# Nanobody design against Sulfitobacter glycerol-3-phosphate cytidylyltransferase

Target, glycerol-3-phosphate cytidylyltransferase from Sulfitobacter (possibly a single domain): MIVTSIPHRVLLTYGVFDDLGPDSTARLRRLSGLGRELIVGCATDALCRRMGRPVTTPYAVRRMRLERTRYVSRVIGQDCWDQLRTDIVNYNVSALALGTVPAGVDLGSLADIVQLLPLPGRVAPYVDTDARLAS

Starting nanobody, numbered sequentially rather than by an antibody scheme: EVQLVESGGGLVQAGGSLRLFCAASGFTVSSYSMAWLRQAPGKRREWVALISKSGRLFYADSVKDRFTISRDNAKNTVSLQMNSLKPEDTAIYFCARLSPNIEPLWGQGTQVTVSS

Predicted starting complex, target first:
């Protein structure tokens, strides 16, 4: 198979991944096609509690399942949203594909250091497209 | 040749102040987002402060109100003013150039040690 367009070096997405069913796997596959590497930040159990997101699978298991997924190049732990800028710089991230983010997380301020992409199958609430802006 | 060189690190007592400098060559600092990160012994490197191309300032919660990032376009430098220093600020501090289109450029780092 010839891949004719891979616009990004490293993509980062965050998620809980309480299960890893066909929909989640298909989303990871589509993301992996947008860049050379796909890094997945797996929310820790503590972060899930702070976000009010109940989980049935412990973080260690959720992370291990992601690490075994052929589309995922690296799994990192997400302990807080403040780490987003750290992860971008430390892992040489060129693009973000995030779903809903907590209030107070300013994705627009990151456009200077990463390209913001919609999450496949859903439009990210903070993606803003302006066809009149160049560069 | 493109590079970043940090300076200004040293030993300082808790409560004291220190100013770090990042000198850039081979590119213009105002054309990129510039950041400071730090790495304490036994910990992963963490983001500290960022100044965007447009001049917006962002700080990690742990340093907010104590540290100030600034840019001097005439000298082509970025600096980090660190006030009210605590022992937990002890780390190697790195300057970085960031862009969505190219790999980050890193300096070699400068050691900051805060004694109690």
């Amino acid at each position: 198979m010839i891949v004719t367009s891979i616009p990004h070096r490293v993509l980062l997405t965050y998620g809980v991944f309480d299960d890893l069913g066909p929909d989640s796997t298909a989303r990871l596959r589509r993301l992996s096609g947008l860049g050379r590497e796909l890094i997945v930040g797996c929310a820790t159990d503590a972060l899930c509690r702070r976000m009010g997101r109940p989980v049935t699978t412990p973080y260690a298991v959720r992370r291990m399942r992601l690490e075994r997924t052929r589309y995922v190049s690296r799994v990192i732990g997400q302990d807080c949203w403040d780490q987003l800028r750290t992860d971008i710089v430390n892992y040489n991230v060129s693009a973000l594909a995030l779903g809903t983010v907590p209030a107070g997380v300013d994705l627009g301020s990151l456009a200077d250091i990463v390209q913001l992409l919609p999450l496949p199958g859903r439009v990210a609430p903070y993606v803003d497209t302006d066809a009149r802006l160049a560069s | 040749e493109v590079q970043l060189v940090e300076s200004g690190g040293g030993l300082v007592q808790a409560g004291g102040s220190l100013r770090l400098f990042c000198a850039a060559s081979g590119f213009t600092v105002s054309s990129y987002s510039m950041a400071w990160l730090r790495q304490a012994p036994g910990k992963r490197r963490e983001w500290v402060a960022l100044i965007s191309k447009s001049g917006r300032l962002f700080y990690a919660d742990s340093v907010k109100d104590r540290f100030t990032i600034s840019r001097d376009n005439a000298k082509n430098t970025v600096s980090l003013q660190m006030n009210s220093l605590k022992p937990e600020d002890t780390a190697i501090y790195f300057c970085a150039r960031l862009s969505p289109n190219i790999e980050p450029l890193w300096g070699q780092g400068t050691q900051v040690t805060v004694s109690s």

All structures and binding outcomes described here are computed, not measured.

1. S52Y+A96V comes out behind the starting sequence in the prediction. In CDR2, Ser52 only grazes the target's Asp112, whereas Tyr52 hydrogen-bonds to target Arg85 and rests against Ser109 and Asp112. Position 96 in CDR3 has no steady contact as either residue. Elsewhere, binder Arg45 loses a hydrogen bond to target Asn90, Phe58 leaves target Ser109, and Ile102 loses its backbone hydrogen bond to target Arg9. The bulky ring may make its contacts at the expense of existing ones. The starting design remains the parent sequence.

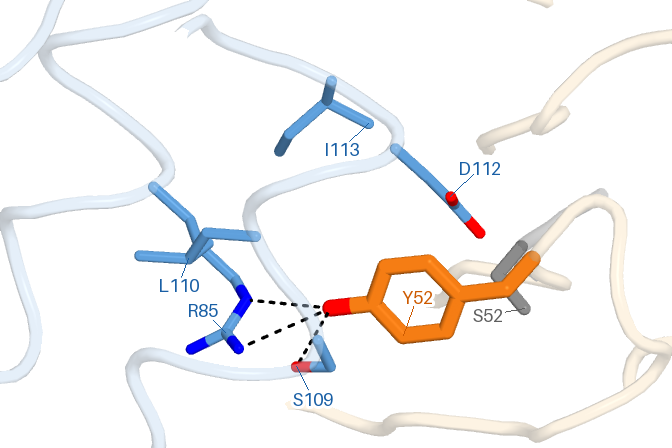
S52Y near target Arg85, Ser109 and Asp112, with the old side chain in gray, the new one in orange and target residues in blue. Each close-up shows one of several predicted models, with close polar atoms joined by dashes; the text goes by what most predictions agree on, which may be fewer bonds.

2. L50I+S99M is predicted to weaken binding. Leu50 in CDR2 lies against the target's Ile113, a natural hydrophobic pairing, while Ile50 touches target Arg85 instead. Position 99 in CDR3 only skims target Asp112 and Ile113, even with the longer methionine. Framework Trp47 gains packing and hydrogen bonds with target Asp82, but Ile102 loses its bond to target Arg9. Giving up the Ile113 contact may be part of the cost, and neither swap is kept.

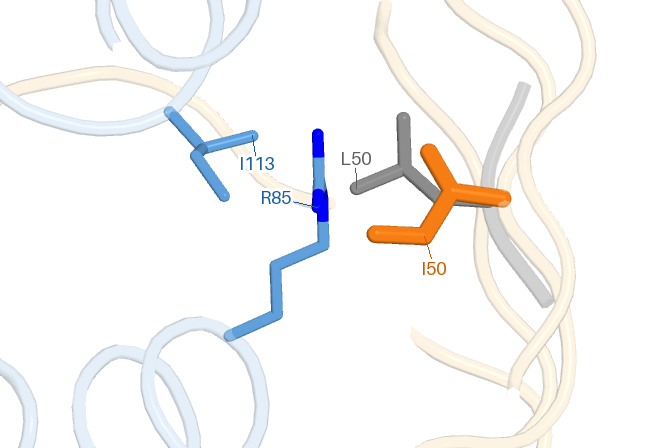
L50I with target Arg85 and Ile113.

3. With F58Y+L98F, the design falls behind the parent sequence in the prediction. Tyr58 in CDR2 sits against the target's Arg85 and Ser109 just as phenylalanine does, and its hydroxyl finds no partner. Phe98 in CDR3 covers the same hydrophobic target residues as leucine, Val89 and Ile113. Binder Glu103 even gains a salt bridge to target Arg9, so the contacts do not explain the decline. Both swaps are dropped.

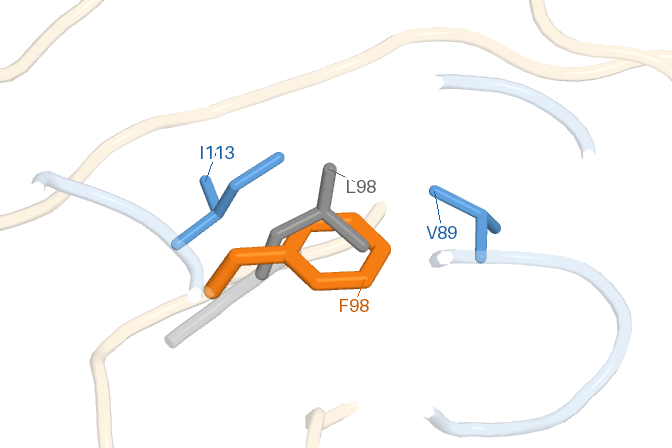
L98F with target Val89 and Ile113.

4. P100T+E103N leaves predicted binding about the same. Both swaps are in CDR3. Thr100 keeps proline's contacts with the target's Asp112, Ile113 and Val114 and adds a backbone-to-backbone hydrogen bond with Asp112; unlike proline, threonine has a backbone NH to offer. Asn103 hydrogen-bonds to target Asn92, where Glu103 lies against both Asn92 and Arg9. The gains and losses may cancel, and the parent sequence is unchanged.

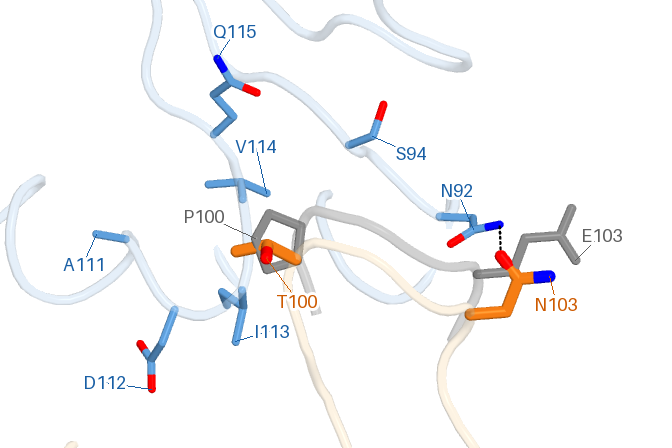
P100T+E103N with target Asn92, Asp112, Ile113 and Val114.

5. L98A+P104L is predicted to weaken binding sharply. In the parent sequence, Leu98 covers the target's Val89 and Ile113, and Pro104 rests on target Asn92. The mutant cannot be placed on the target with confidence, so there are no new contacts to read. Alanine plausibly leaves the hydrophobic patch uncovered, and losing the proline may loosen CDR3, but the two effects cannot be separated. The mutant is discarded.

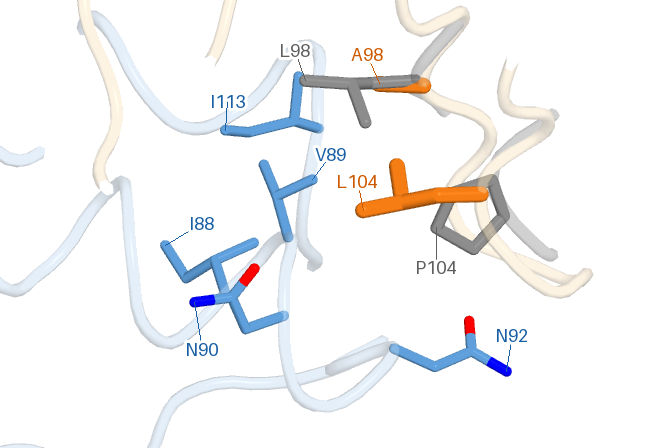
L98A+P104L laid onto the parent sequence's pose, with target Val89, Asn92 and Ile113.

6. L50R+A96V comes out roughly level with the parent sequence in the prediction. Arg50 keeps leucine's contact with the target's Ile113, and its charged tip forms a salt bridge with Asp112 and a hydrogen bond to the Ser109 backbone. Val96 again has no steady contact. Binder Trp47 picks up target Val89, while Ile102 loses its bond to target Arg9. Position 50 seems able to hold a long side chain, but the added polar contacts bring no net gain in this pairing, and neither swap is carried forward.

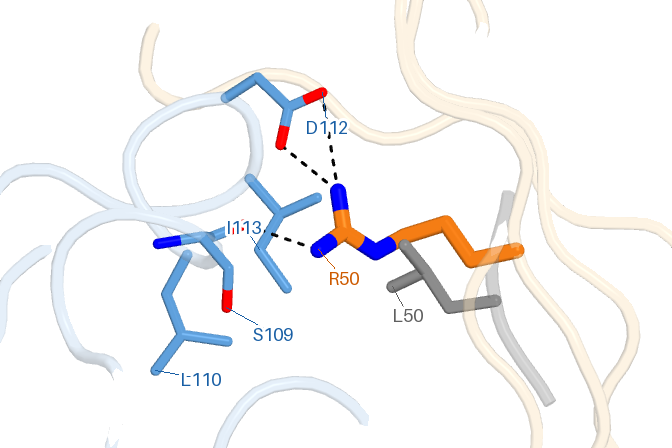
L50R with target Ser109, Asp112 and Ile113.

7. The prediction puts R56L+S99W behind the parent sequence. Position 56 in CDR2 only brushes the target's Ser109 as either residue, and Trp99 gets no more purchase on target Asp112 and Ile113 than serine does. Further along CDR3, Asn101 gains a hydrogen bond to target Ser94, but Ile102 and Glu103 both lose contact with target Arg9. As with methionine, extra bulk at 99 may disturb the loop without adding to the interface. The swaps are not kept.

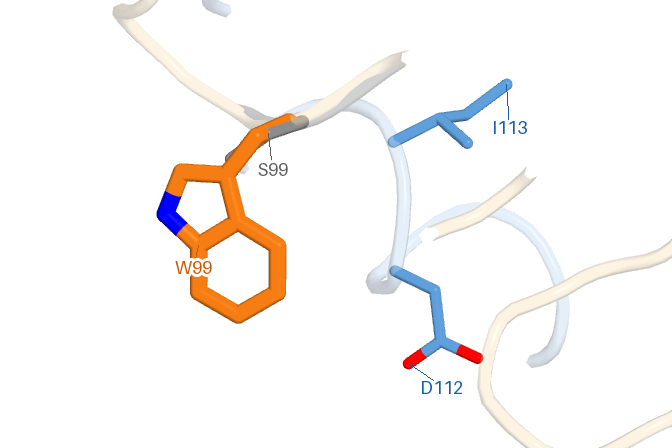
S99W with target Asp112 and Ile113.

8. Predicted binding weakens with F58L+L98F. Leu58 still touches the target's Ser109 but no longer Arg85, whose flat guanidinium group is a good partner for an aromatic ring. Phe98 again covers target Val89 and Ile113. Binder Arg56 and Asn101 gain hydrogen bonds to the target's Gly108 backbone and Gln115, respectively, while framework Arg45 and Trp47 lose hydrogen bonds to target Asn90 and Thr86. A looser hold on that target helix may explain the result, and the parent sequence stays.

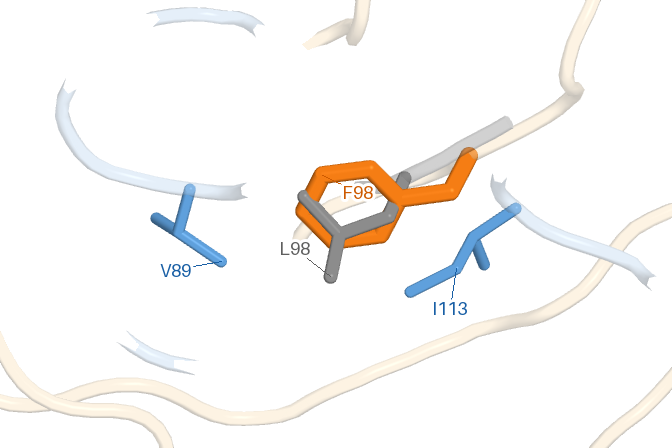
L98F with target Val89 and Ile113.

9. S33T+P100Y comes out ahead in the prediction. In CDR1, Ser33 is barely in reach of the target, whereas Thr33 hydrogen-bonds to Asp112 and packs against Ile113, a good match for a side chain with both a hydroxyl and a methyl. Tyr100 makes the backbone bond to target Asp112 seen with threonine. It also extends along target Ser94, Ile113, Val114 and Gln115 and hydrogen-bonds to His8 and Gln115. Binder Asp61 and Asn101 gain contact with target Asp82 and Ser94, respectively, although Leu50 leaves target Ile113 and both Ile102 and Glu103 leave target Arg9. Either swap could account for the gain, and this mutant becomes the parent sequence.

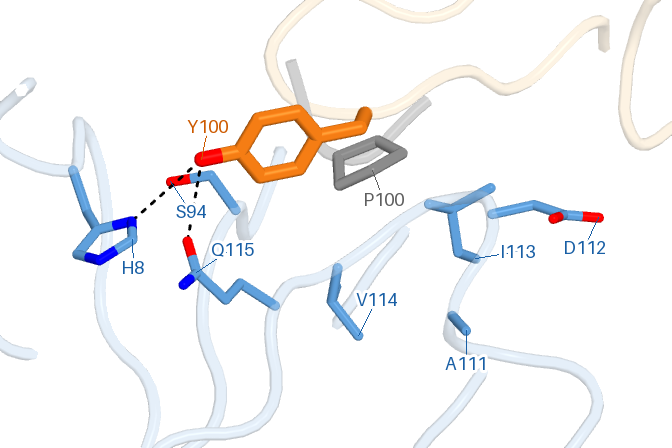
P100Y with target His8, Ser94 and Asp112 through Gln115.

10. Y100G+N101R is predicted to weaken binding relative to the new parent sequence. Gly100 gives up all of tyrosine's side-chain contacts and makes only a backbone bond with the target's Ile113. Asn101 touches target Arg9 and Ser94, but Arg101 finds no steady partner, perhaps because Arg9 carries the same charge. Binder Thr33 and Lys53 also lose hydrogen bonds to target Asp112, suggesting that the hold on this whole loop slackens. Neither swap is kept.

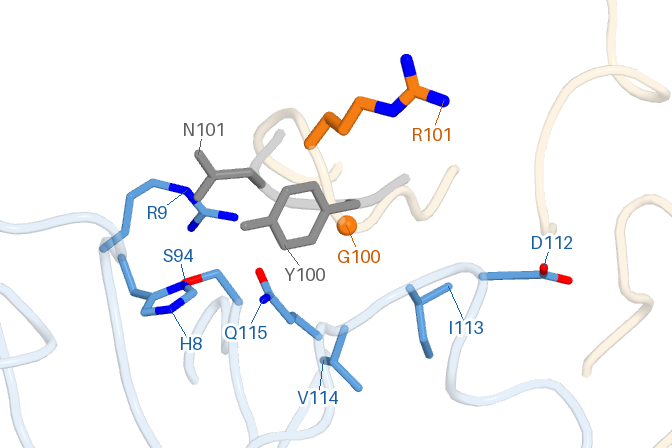
Y100G+N101R with target Arg9, Ser94 and Asp112 through Gln115.

11. L50F+N101Q comes out far ahead in the prediction. Leu50 in this parent sequence only grazes the target's Arg85, while Phe50 reaches Arg85, Val89 and Ile113, spanning the helix and the neighboring loop. Gln101 has no steady contact, giving up asparagine's hold on target Arg9 and Ser94. Binder Trp47 gains packing and hydrogen bonds with target Asp82, and Tyr100 lets go of target His8 and Ser94. A ring filling the space between helix and loop is the likelier explanation, though it is not tested alone. Both swaps join the parent sequence.

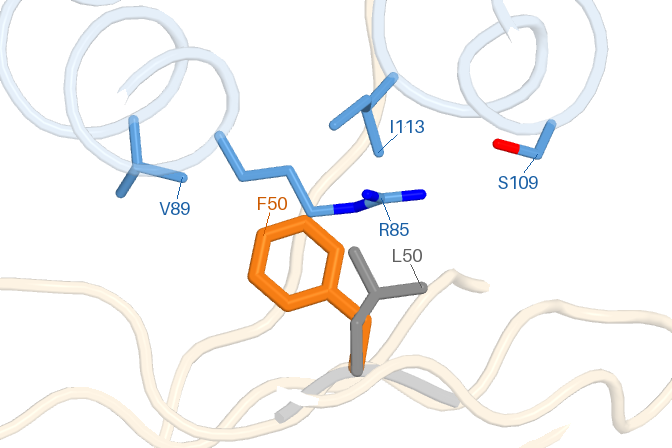
L50F with target Arg85, Val89 and Ile113.

12. F50L+Y100P, which restores two starting residues, is predicted to weaken binding greatly. Leu50 only skims the target's Arg85 and Ile113 and misses Val89. Pro100 lies against target Asp112, Ile113 and Val114, but lacks tyrosine's reach to Gln115 and its backbone bond to Asp112. Binder Glu103 regains target Arg9, while Trp47 loses packing and a hydrogen bond with target Asp82, and Lys53 loses its backbone bond to target Asp112. The result supports the two aromatic residues as a pair without dividing the credit, and both stay.

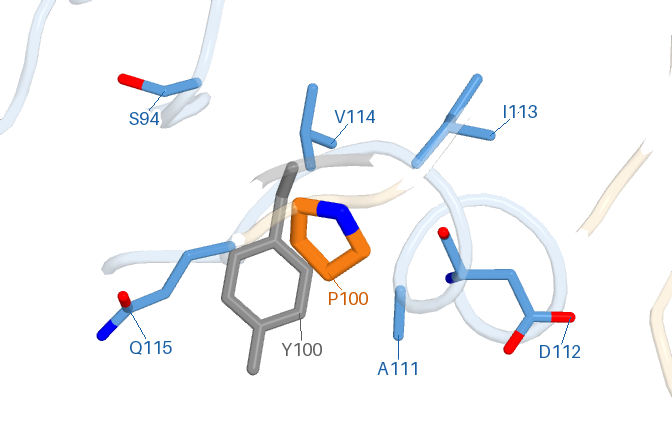
Y100P with target Asp112 through Gln115.

13. R56N+Y100D lands far behind in the prediction. In the parent sequence, Arg56 now forms a salt bridge with the target's Asp106, and Asn56 has no steady contact. The nanobody adopts a different pose, with Asp100 leaving the Asp112 to Gln115 stretch for target Val16, Phe17 and Ser24. An acid is probably a poor fit beside the hydrophobic Ile113 and Val114 and the acidic Asp112, and the lost salt bridge may add to the cost. The mutant is set aside.

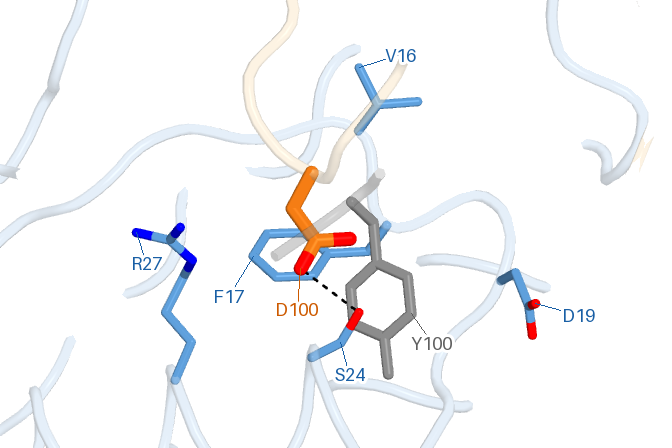
Y100D with target Val16, Phe17 and Ser24, the parent nanobody laid onto the mutant's pose.

14. S52N+I102S is predicted to strengthen binding. Ser52 only grazes the target's Asp112, while Asn52 hydrogen-bonds to the backbone of target Ser109. Its amide seems to offer enough reach without the bulk of the tyrosine tried earlier. Ile102 has no steady contact in the parent sequence, and Ser102 restores the backbone hydrogen bond to target Arg9, perhaps by letting CDR3 settle differently. Binder Trp47 loses a hydrogen bond to target Asp82. The swaps are carried forward together into the parent sequence.

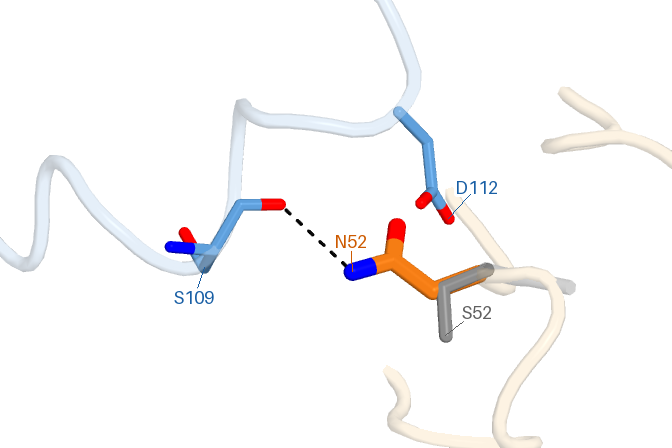
S52N with target Ser109 and Asp112.

15. For F58W+L98M, the prediction is much weaker binding. Each new residue keeps its predecessor's target partners: Arg85 and Ser109 for Trp58, and Val89 and Ile113 for Met98. Binder Trp47 regains its bond to target Asp82 and Phe50 gains contact with target Val89, but Asn52 and Lys53 lose their hydrogen bonds involving target Ser109 and Asp112. The larger ring may nudge CDR2 away from that loop, though the contacts hardly account for so large a drop. Neither swap is adopted.

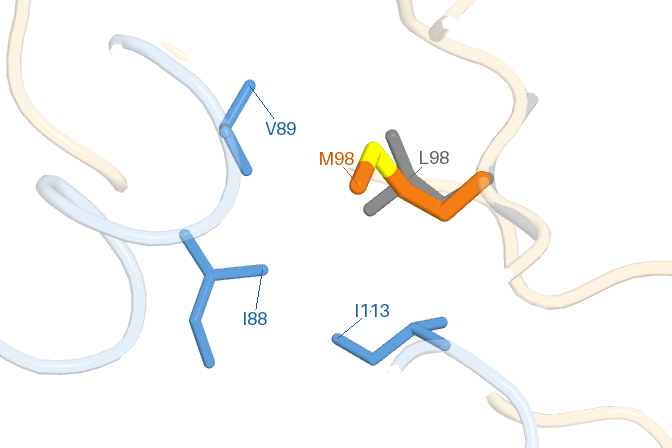
L98M with target Ile88, Val89 and Ile113.

16. K53H+F58K comes out behind in the prediction. Lys53 in CDR2 holds the target's Asp112 through a salt bridge, packing and a backbone hydrogen bond, whereas the shorter, mostly uncharged histidine hardly reaches it. Lys58 forms a salt bridge with target Asp106 but brings its positive charge close to Arg85. Binder Trp47 regains its bond to target Asp82, while Asn52 and Tyr100 lose their bonds to the backbones of target Ser109 and Ile113. Both swaps plausibly worsen the charge match, and the parent sequence stands.

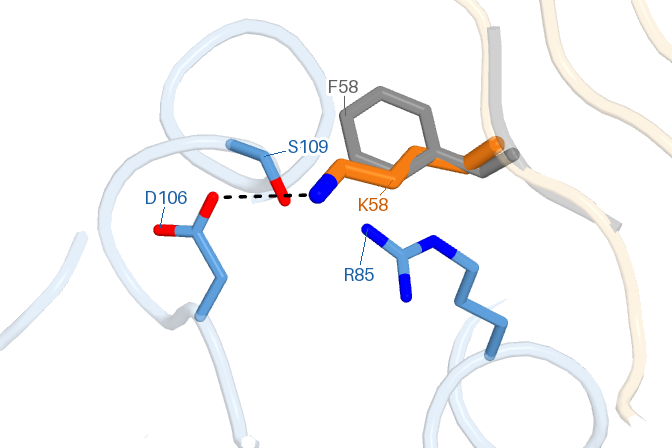
F58K with target Arg85, Asp106 and Ser109.

The best design is mutant 14, which carries S33T+L50F+S52N+P100Y+N101Q+I102S. It comes out far ahead of the start in the prediction, with a confidently modelled interface.

Final sequence: EVQLVESGGGLVQAGGSLRLFCAASGFTVSSYTMAWLRQAPGKRREWVAFINKSGRLFYADSVKDRFTISRDNAKNTVSLQMNSLKPEDTAIYFCARLSYQSEPLWGQGTQVTVSS

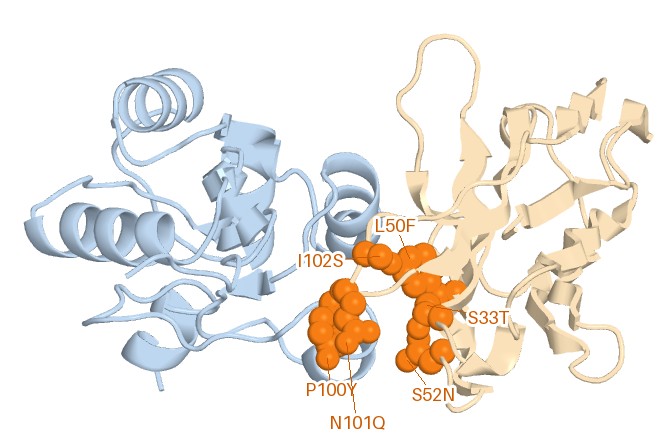
The whole final complex, with the target in pale blue, the binder in pale orange and side chains that differ from the start as orange spheres.

The predictions favor a binder that covers both the target's helical stretch from Asp82 to Asn90 and its segment from Ser109 to Gln115. The nanobody framework holds much of the helix: Trp47 lies on target Asp82, Arg85 and Thr86, Leu37 and Trp106 cover target Val89, and Arg44 and Arg45 pair with target Asp87 and Asn90. These framework positions are never varied here. Between helix and loop, the favored binder residues are hydrophobic, with Phe50 against target Arg85 and Ile113, Phe58 against Arg85 and Ser109, and Leu98 against Val89 and Ile113. Tyr100 suits the target's Asp112 to Gln115 stretch, offering both backbone hydrogen bonds and a broad ring.

Around this core, the predictions favor compact polar residues and matched charges. Thr33 and Lys53 engage target Asp112, Arg56 pairs with target Asp106, Asn52 meets the target's Ser109 backbone, and the backbone of Ser102 bonds to target Arg9. They disfavor mutants that replace Phe58 or Leu98, even with similar residues, that put bulk at 99 or tyrosine at 52, or that exchange Tyr100 for glycine, proline or aspartate. Every swap is tested alongside another, so these preferences for individual positions remain inferences.